Mutating a two-helix minibinder against a Williamsia DUF2505 protein

A lone phenylalanine is the only aromatic residue in this binding site on a DUF2505 domain-containing protein from Williamsia. Around it lie greasy loops and strands and a long helix that runs from methionines to charged residues. Every structure and binding effect described here is a model's prediction, not an experimental finding.

Target sequence: MASEISHIEPYPCSMERLYATLTDERYWRDRVATMAGGGGELISCAADKSGFRAVVRQPIPATSIPAALTRFVPSRVNVEYTESWLPRETARAAGTFVSTVISMPASIDARVELRAVGPDRCDMHFEGTVTASVPVVGAMVEKMMMAQTAEGFRIEREFTLDWLARPRV

Starting binder, 65 residues: MSKKKKERQEAYESQLEALDEAIEKAAEIYKKNKDDEEAVKKAISLLFVLKRFVYQLFDHLLRRR

Predicted structure:
């Protein structure tokens, strides 16, 4: 079972500046150290003439669980995601986003694209598939994953703009 | 609280309500359907993972100035 997601996040900066930020190792180190309360790990982060790739492992903090259900919910849950970008073009850049909940049948597989809208504006497009292969509630889980993913891109935008506003050196 | 922040908080609260309802539903099915035990356990586990994500969204929203 799978659901399709389509999301657009506008940025008040040039596509070139956003691409340079999203392919910058310093940005990824700061992002992983800051977002989601910290605790994430930048497994790899590499750029070459074929593009850019970052792999992140993000632990999900524990929540309280009813006593009757505690033996069925793992104490440690990690999400692993990979974001990649091809070399940018003049007015666009293409990439991918793949995410999975480790040891669970839930994943996201998407294309990401930056599109210049003007000299100081661009849009980030996210188009893909959300999958939760579980009985009874799979469609509801997928809908929730779609909503949480869209909110995640809003939060990423907020962090990225704050990061760009920081003084350097 | 700004209007946008209140709307985001209300959306997160709505997600928590839906997740709690889905957890109750899956738990009842788990009790009644022994043939699908492992699949239903994974469904319950995944619902709790989504609940953890909503709490992260709340934490982020409340930290913003």
């Amino acid at each position: 079972m799978a659901s399709e997601i389509s999301h657009i996040e506008p940025y008040p900066c040039s596509m070139e500046r956003l691409y340079a930020t999203l392919t910058d190792e310093r940005y990824w180190r700061d992002r992983v150290a800051t977002m989601a309360g910290g605790g994430g790990e930048l497994i790899s982060c590499a750029a070459d003439k074929s593009g850019f790739r970052a792999v992140v492992r993000q632990p999900i903090p524990a929540t309280s669980i009813p006593a009757a259900l505690t033996r069925f919910v793992p104490s440690r849950v990690n999400v692993e995601y990979t974001e990649s970008w091809l070399p940018r073009e003049t007015a666009r850049a293409a990439g991918t986003f793949v995410s999975t909940v480790i040891s669970m049948p839930a994943s996201i597989d998407a294309r990401v694209e930056l599109r210049a809208v003007g000299p100081d504006r661009c849009d980030m497009h996210f188009e893909g598939t959300v999958t939760a292969s579980v009985p009874v509630v799979g469609a509801m889980v997928e809908k929730m994953m779609m909503a949480q993913t869209a909110e995640g891109f809003r939060i990423e935008r907020e962090f990225t703009l704050d990061w760009l506003a920081r003084p350097r050196v | 609280m700004s209007k946008k922040k209140k709307e985001r908080q209300e959306a997160y609260e709505s997600q928590l309500e839906a997740l709690d309802e889905a957890i109750e539903k899956a738990a009842e099915i788990y009790k009644k359907n022994k043939d699908d035990e492992e699949a239903v356990k994974k469904a319950i586990s995944l619902l709790f993972v989504l609940k953890r994500f909503v709490y992260q969204l709340f934490d982020h929203l409340l930290r913003r100035r």

Each candidate adds mutations to the baseline, the best design so far, and is compared with it. Mutations are always in the binder.

1. What does V to I at position 49 do? This valine, in the binder's second helix, rests on the target's V77 and M104. Result: the candidate is expected to bind about as well as the baseline, which stays. Isoleucine keeps V77 and trades M104 for V101, apparently an even exchange of hydrophobic partners.

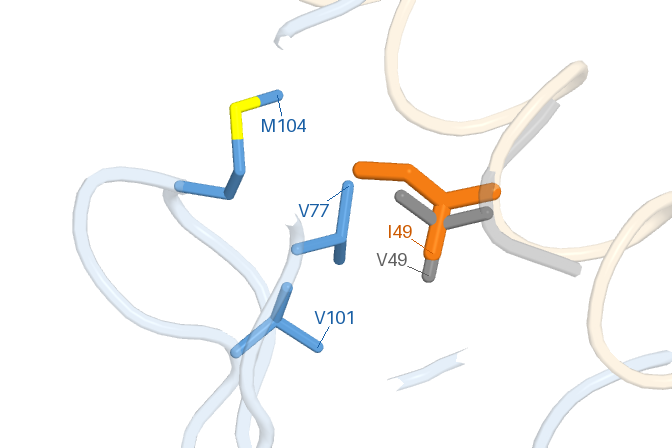
V to I at position 49 beside target V77, V101 and M104, with the old side chain gray, the new one orange and target residues blue. In every panel, a dashed line is a polar contact in that particular model; a bond that most other predictions lack is treated as absent in the text.

2. What about R to G at position 8? This first-helix arginine forms salt bridges with target E151 and E158 and lies against the like-charged R154. Result: a much weaker binder is expected. The model cannot place it confidently. Glycine gives up the salt bridges and may also loosen the helix.

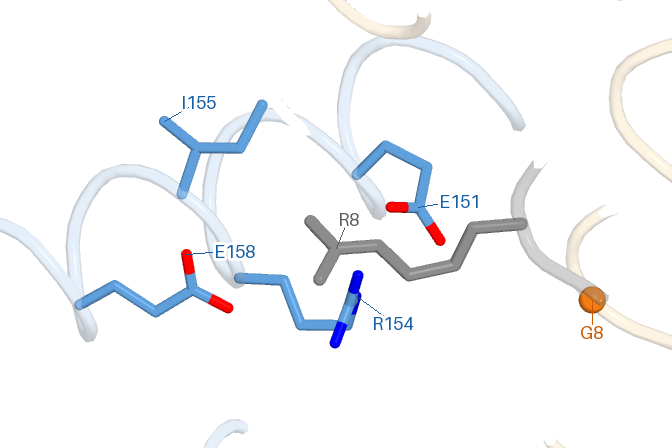
R to G at position 8, with target E151, R154 and E158.

3. How do Y to H at position 30 and L to I at position 46 fare? Y30 touches target F72, while L46 nestles among target A106, V134 and V141. Result: the candidate is expected to be a weaker binder. Histidine still meets F72, and isoleucine leaves V134 for M104 and P105. A smaller ring or an altered branch could fit less snugly, but their effects cannot be separated.

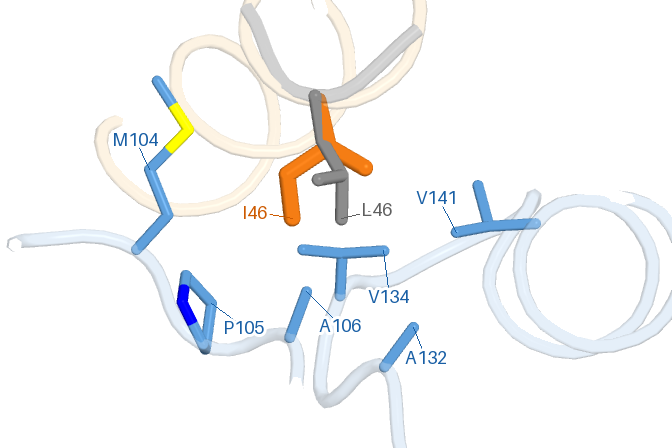
L to I at position 46, with target M104, P105, A106, V134 and V141.

4. What happens with L to Y at position 46 and R to Y at position 52? L46 sits in that same hydrophobic cluster. R52 lies along target I60, A62 and T63 and hydrogen-bonds to the backbone of P74. Result: this is expected to be a far weaker binder. No reliable complex emerges, perhaps because one or both rings crowd the interface.

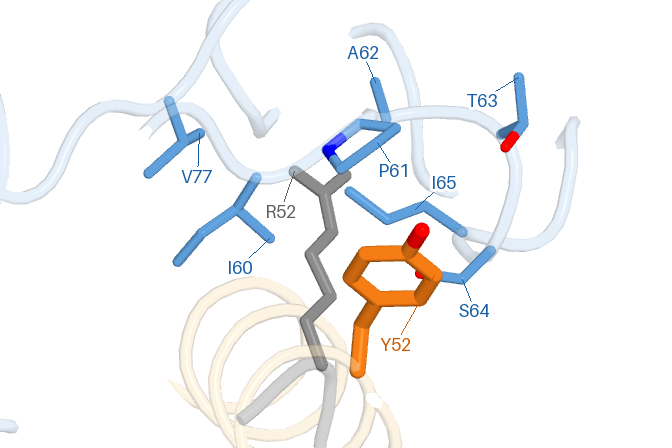
R to Y at position 52, with target I60, A62 and T63.

5. What comes of F to R at position 48 and L to Y at position 50? F48 touches target I65, L69 and V73. L50 meets target V141 and M144, and its backbone hydrogen-bonds to Q148. Result: the pair is expected to make a much weaker binder. Its placement is uncertain. A charge among greasy residues or a bulky ring against the target helix could each be responsible.

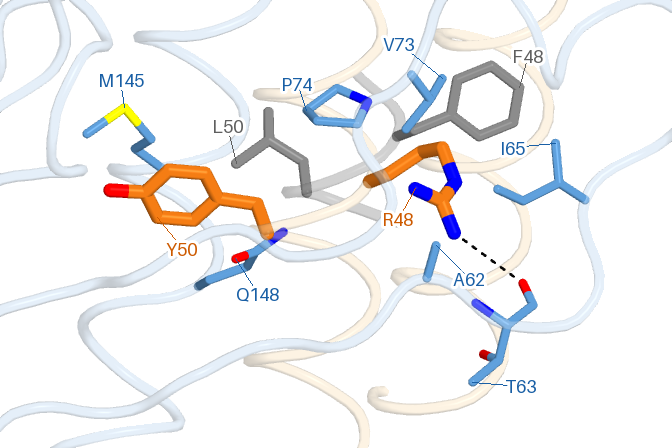
F to R at position 48 and L to Y at position 50, with target I65, V73, M145 and Q148.

6. How about A to E at position 18 and Y to R at position 55? A18 only grazes target M140 and M144, and Y55 leans on target T63. Result: a weaker binder is expected. Glutamate reaches M144 and arginine keeps T63, but neither gains a salt bridge to the target. Binder Q15 also loses its hydrogen bond to target Q148, which may contribute.

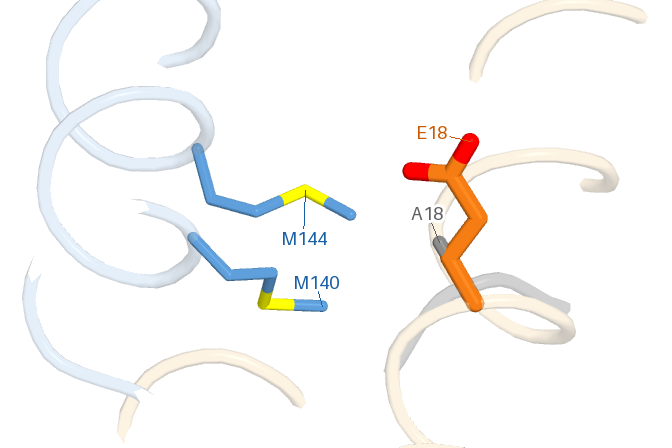
A to E at position 18, with target M140 and M144.

7. What does L to P at position 50 do? This leucine sits midway along the second helix, against target V141, M144 and Q148. Result: the candidate is expected to be a far weaker binder. The model finds no convincing arrangement. Proline probably distorts the helix as well as removing leucine's reach.

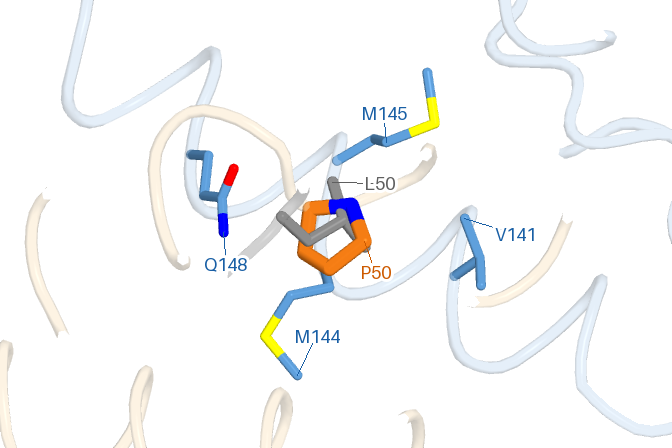
L to P at position 50, laid onto the earlier design's pose, with target V141, M144, M145 and Q148.

8. What follows from Q to F at position 15 and K to L at position 41? Q15 touches target M144 and hydrogen-bonds to Q148, while K41 lies against target F72. Result: a much weaker binder is expected, with no trustworthy docking. Phenylalanine cannot make glutamine's hydrogen bond, though either mutation could be the cause.

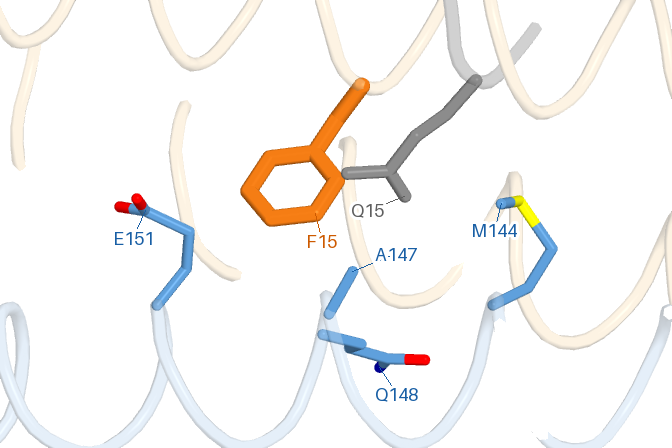
Q to F at position 15, with target M144, Q148 and E151.

9. What about R to D at position 8? The arginine pairs with target E151 and E158, next to R154. Result: this is expected to be a weaker binder. Aspartate forms a salt bridge with R154 but sits near the like-charged E151, which binder Y12 no longer touches. The new pairing may explain why reversing the charge costs less than glycine does.

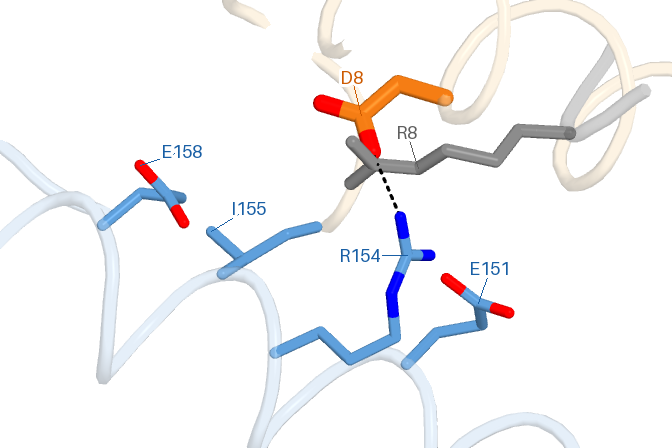
R to D at position 8, with target E151, R154 and E158.

10. How do S to T at position 45 and R to M at position 52 fare? S45 hydrogen-bonds to the backbone of target F72. R52 does likewise with P74 and touches I60, A62 and T63. Result: the candidate is expected to be a stronger binder and becomes the baseline. Threonine keeps its hydrogen bond and adds packing on P74 and M104, while methionine retains only I60. The extra methyl, the removal of a charge from greasy surroundings, or both may help.

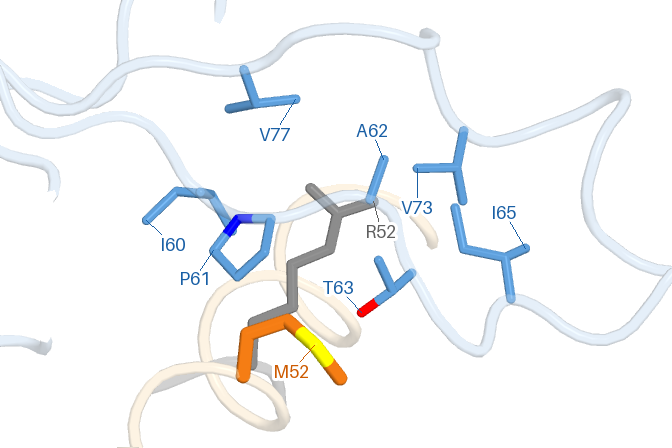
R to M at position 52, with target I60, A62 and T63.

11. What happens with L to Q at position 19 and K to Q at position 42? L19 covers target M140 and M144, and K42 lies on target M104 and P105. Result: a far weaker binder is expected. Q42 keeps the lysine's partners, but Q19 loses M140, and binder Y12 parts from target E151. A polar amide may suit the methionines poorly, though it is not tested alone.

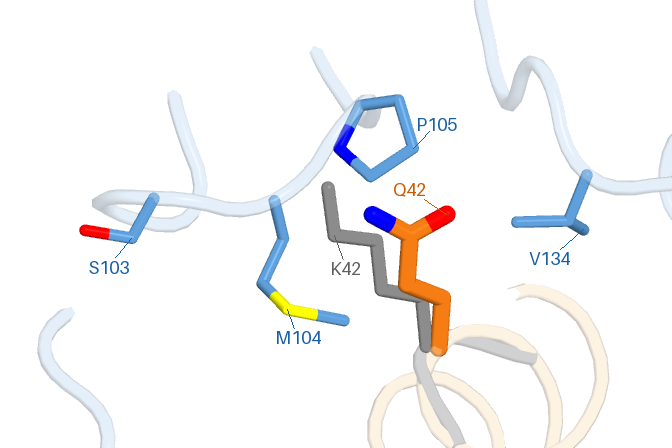
K to Q at position 42, with target M104 and P105.

12. What comes of K to Q at position 25 and L to Q at position 47? K25 touches target V136, and L47 meets target M140 and V141. Result: the pair is expected to make a weaker binder. Q25 has no lasting target contact, and Q47 keeps only M140. Lost hydrophobic packing is a plausible reason.

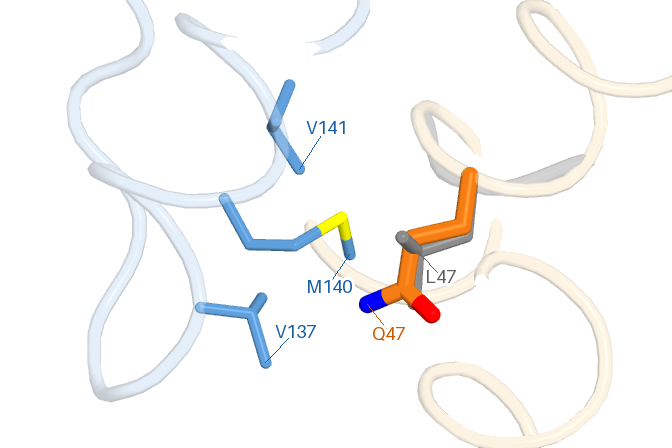
L to Q at position 47, with target V137, M140 and V141.

13. How about K to G at position 25 and L to M at position 50? K25 rests on target V136, and L50 now touches target V141, M144, M145 and Q148. Result: the candidate is expected to be neither stronger nor weaker, so the baseline stands. Glycine loses V136, while methionine keeps V141, M144, M145 and the backbone hydrogen bond to Q148. Methionine seems a fair substitute, and K25 looks dispensable, hinting that position 47 drove the previous loss.

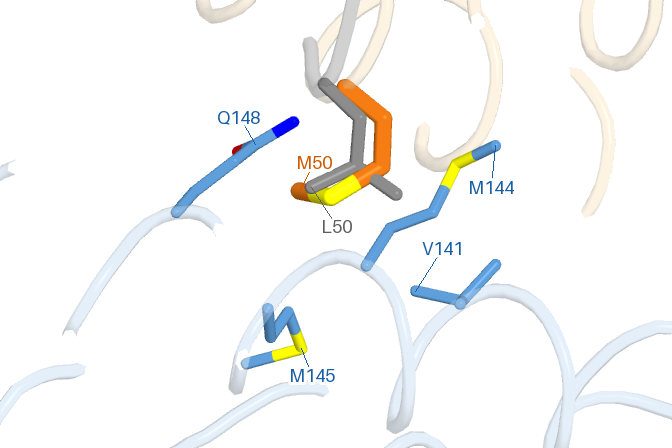
L to M at position 50, with target V141, M144, M145 and Q148.

14. What follows from R to N at position 8 and A to F at position 39? R8 bridges target E151 and E158, and A39 sits against target P135. Result: this is expected to be a much weaker binder. The model settles on no dependable complex. Losing arginine fits the earlier results at position 8, but the large ring may also clash.

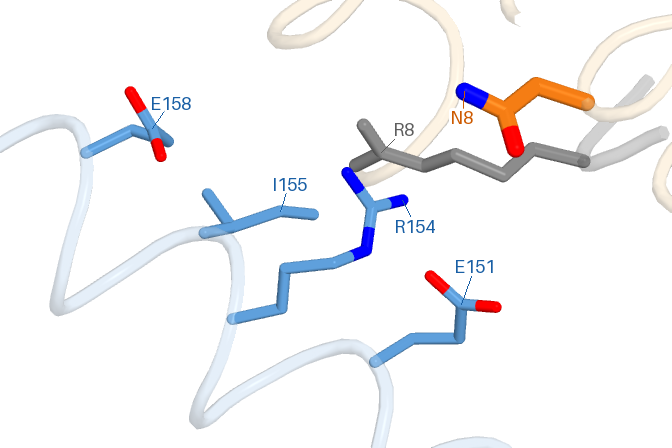
R to N at position 8, with target E151, R154 and E158.

15. What does A to M at position 26 do? This first-helix alanine has no consistent contact with the target. Result: a stronger binder is expected, and it becomes the baseline. Methionine reaches target V136 and V137, and binder L47 regains V137. The longer nonpolar chain probably fills unused space beside this greasy loop.

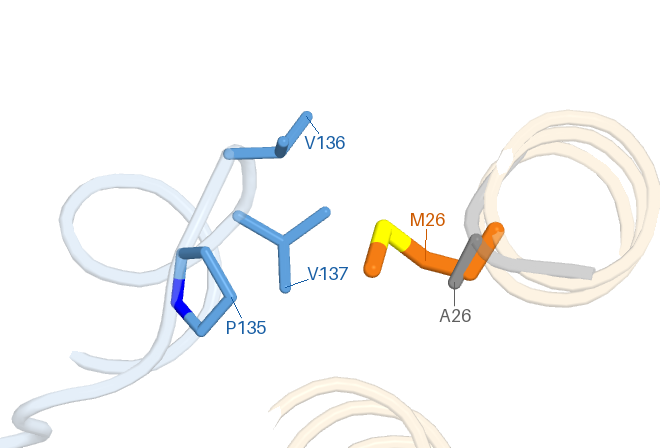
A to M at position 26, with target P135, V136 and V137.

16. How do K to D at position 31 and F to H at position 48 fare? K31 has no regular partner on the target, while F48 now touches target I65, P66 and V73. Result: the candidate is expected to be a stronger binder and takes over as the baseline. Aspartate forms a salt bridge with target R71. Histidine keeps I65 and V73 and hydrogen-bonds to S64, though binder T45 loses its bond to target F72. Either new polar pairing could account for the gain.

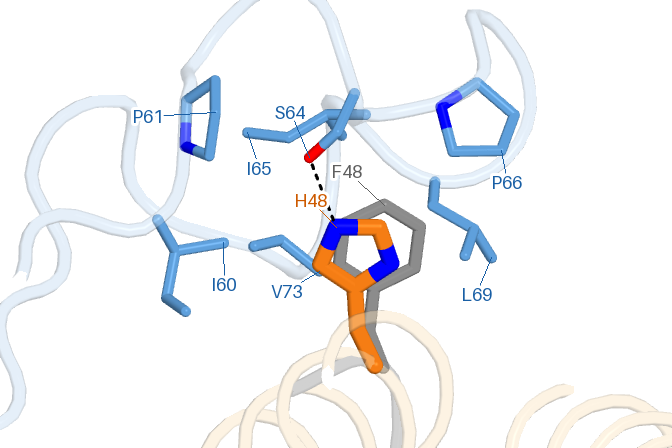
F to H at position 48, with target S64, I65, P66 and V73.

17. What happens with I to K at position 23 and L to A at position 50? I23 touches target L69, and L50 fits against target V141, M144 and M145. Result: a far weaker binder is expected. Lysine still meets L69, but alanine merely brushes Q148. It likely leaves a hollow, and the charge beside L69 may add to the cost.

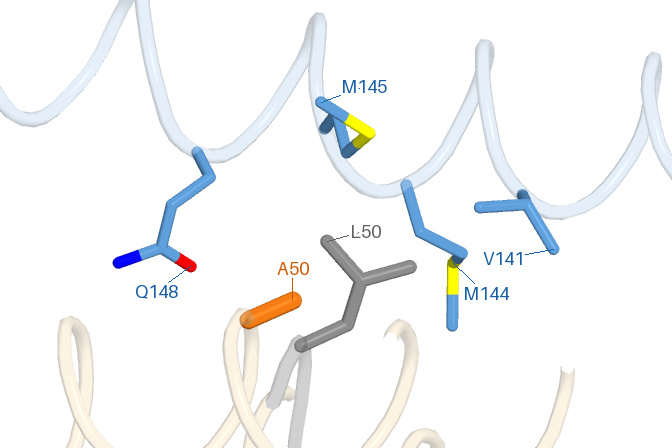
L to A at position 50, with target V141, M144, M145 and Q148.

The best design is candidate 16, which carries A to M at position 26, K to D at position 31, S to T at position 45, F to H at position 48 and R to M at position 52. It is expected to be a much stronger binder than the start, and its interface is modelled with confidence.

Final sequence: MSKKKKERQEAYESQLEALDEAIEKMAEIYDKNKDDEEAVKKAITLLHVLKMFVYQLFDHLLRRR

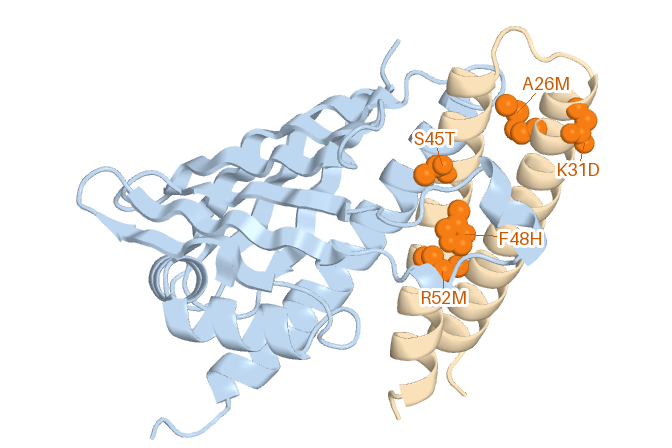
The final complex, with the target pale blue, the binder pale orange and side chains that differ from the start as orange spheres.

For this target, the predictions favor a hydrophobic core with matched polar groups around it. Binder position 50 suits leucine or methionine against target V141, M144 and M145. Leucines at 19, 46 and 47 extend that core, and methionine at 26 reaches target V136 and V137. Toward the edges, the predictions favor arginine at 8 facing target E151, and the best design keeps Q15 bonded to target Q148. They also favor two pairs, each tested only together: threonine at 45 with methionine at 52, and aspartate at 31 with histidine at 48, the latter pair facing target R71 and S64.

The clearest things to avoid are replacing R8 and putting proline at 50. Paired mutations also warn against alanine at 50, glutamine at 19 or 47, arginine at 48, and new aromatic rings at 15, 39, 46, 50 or 52.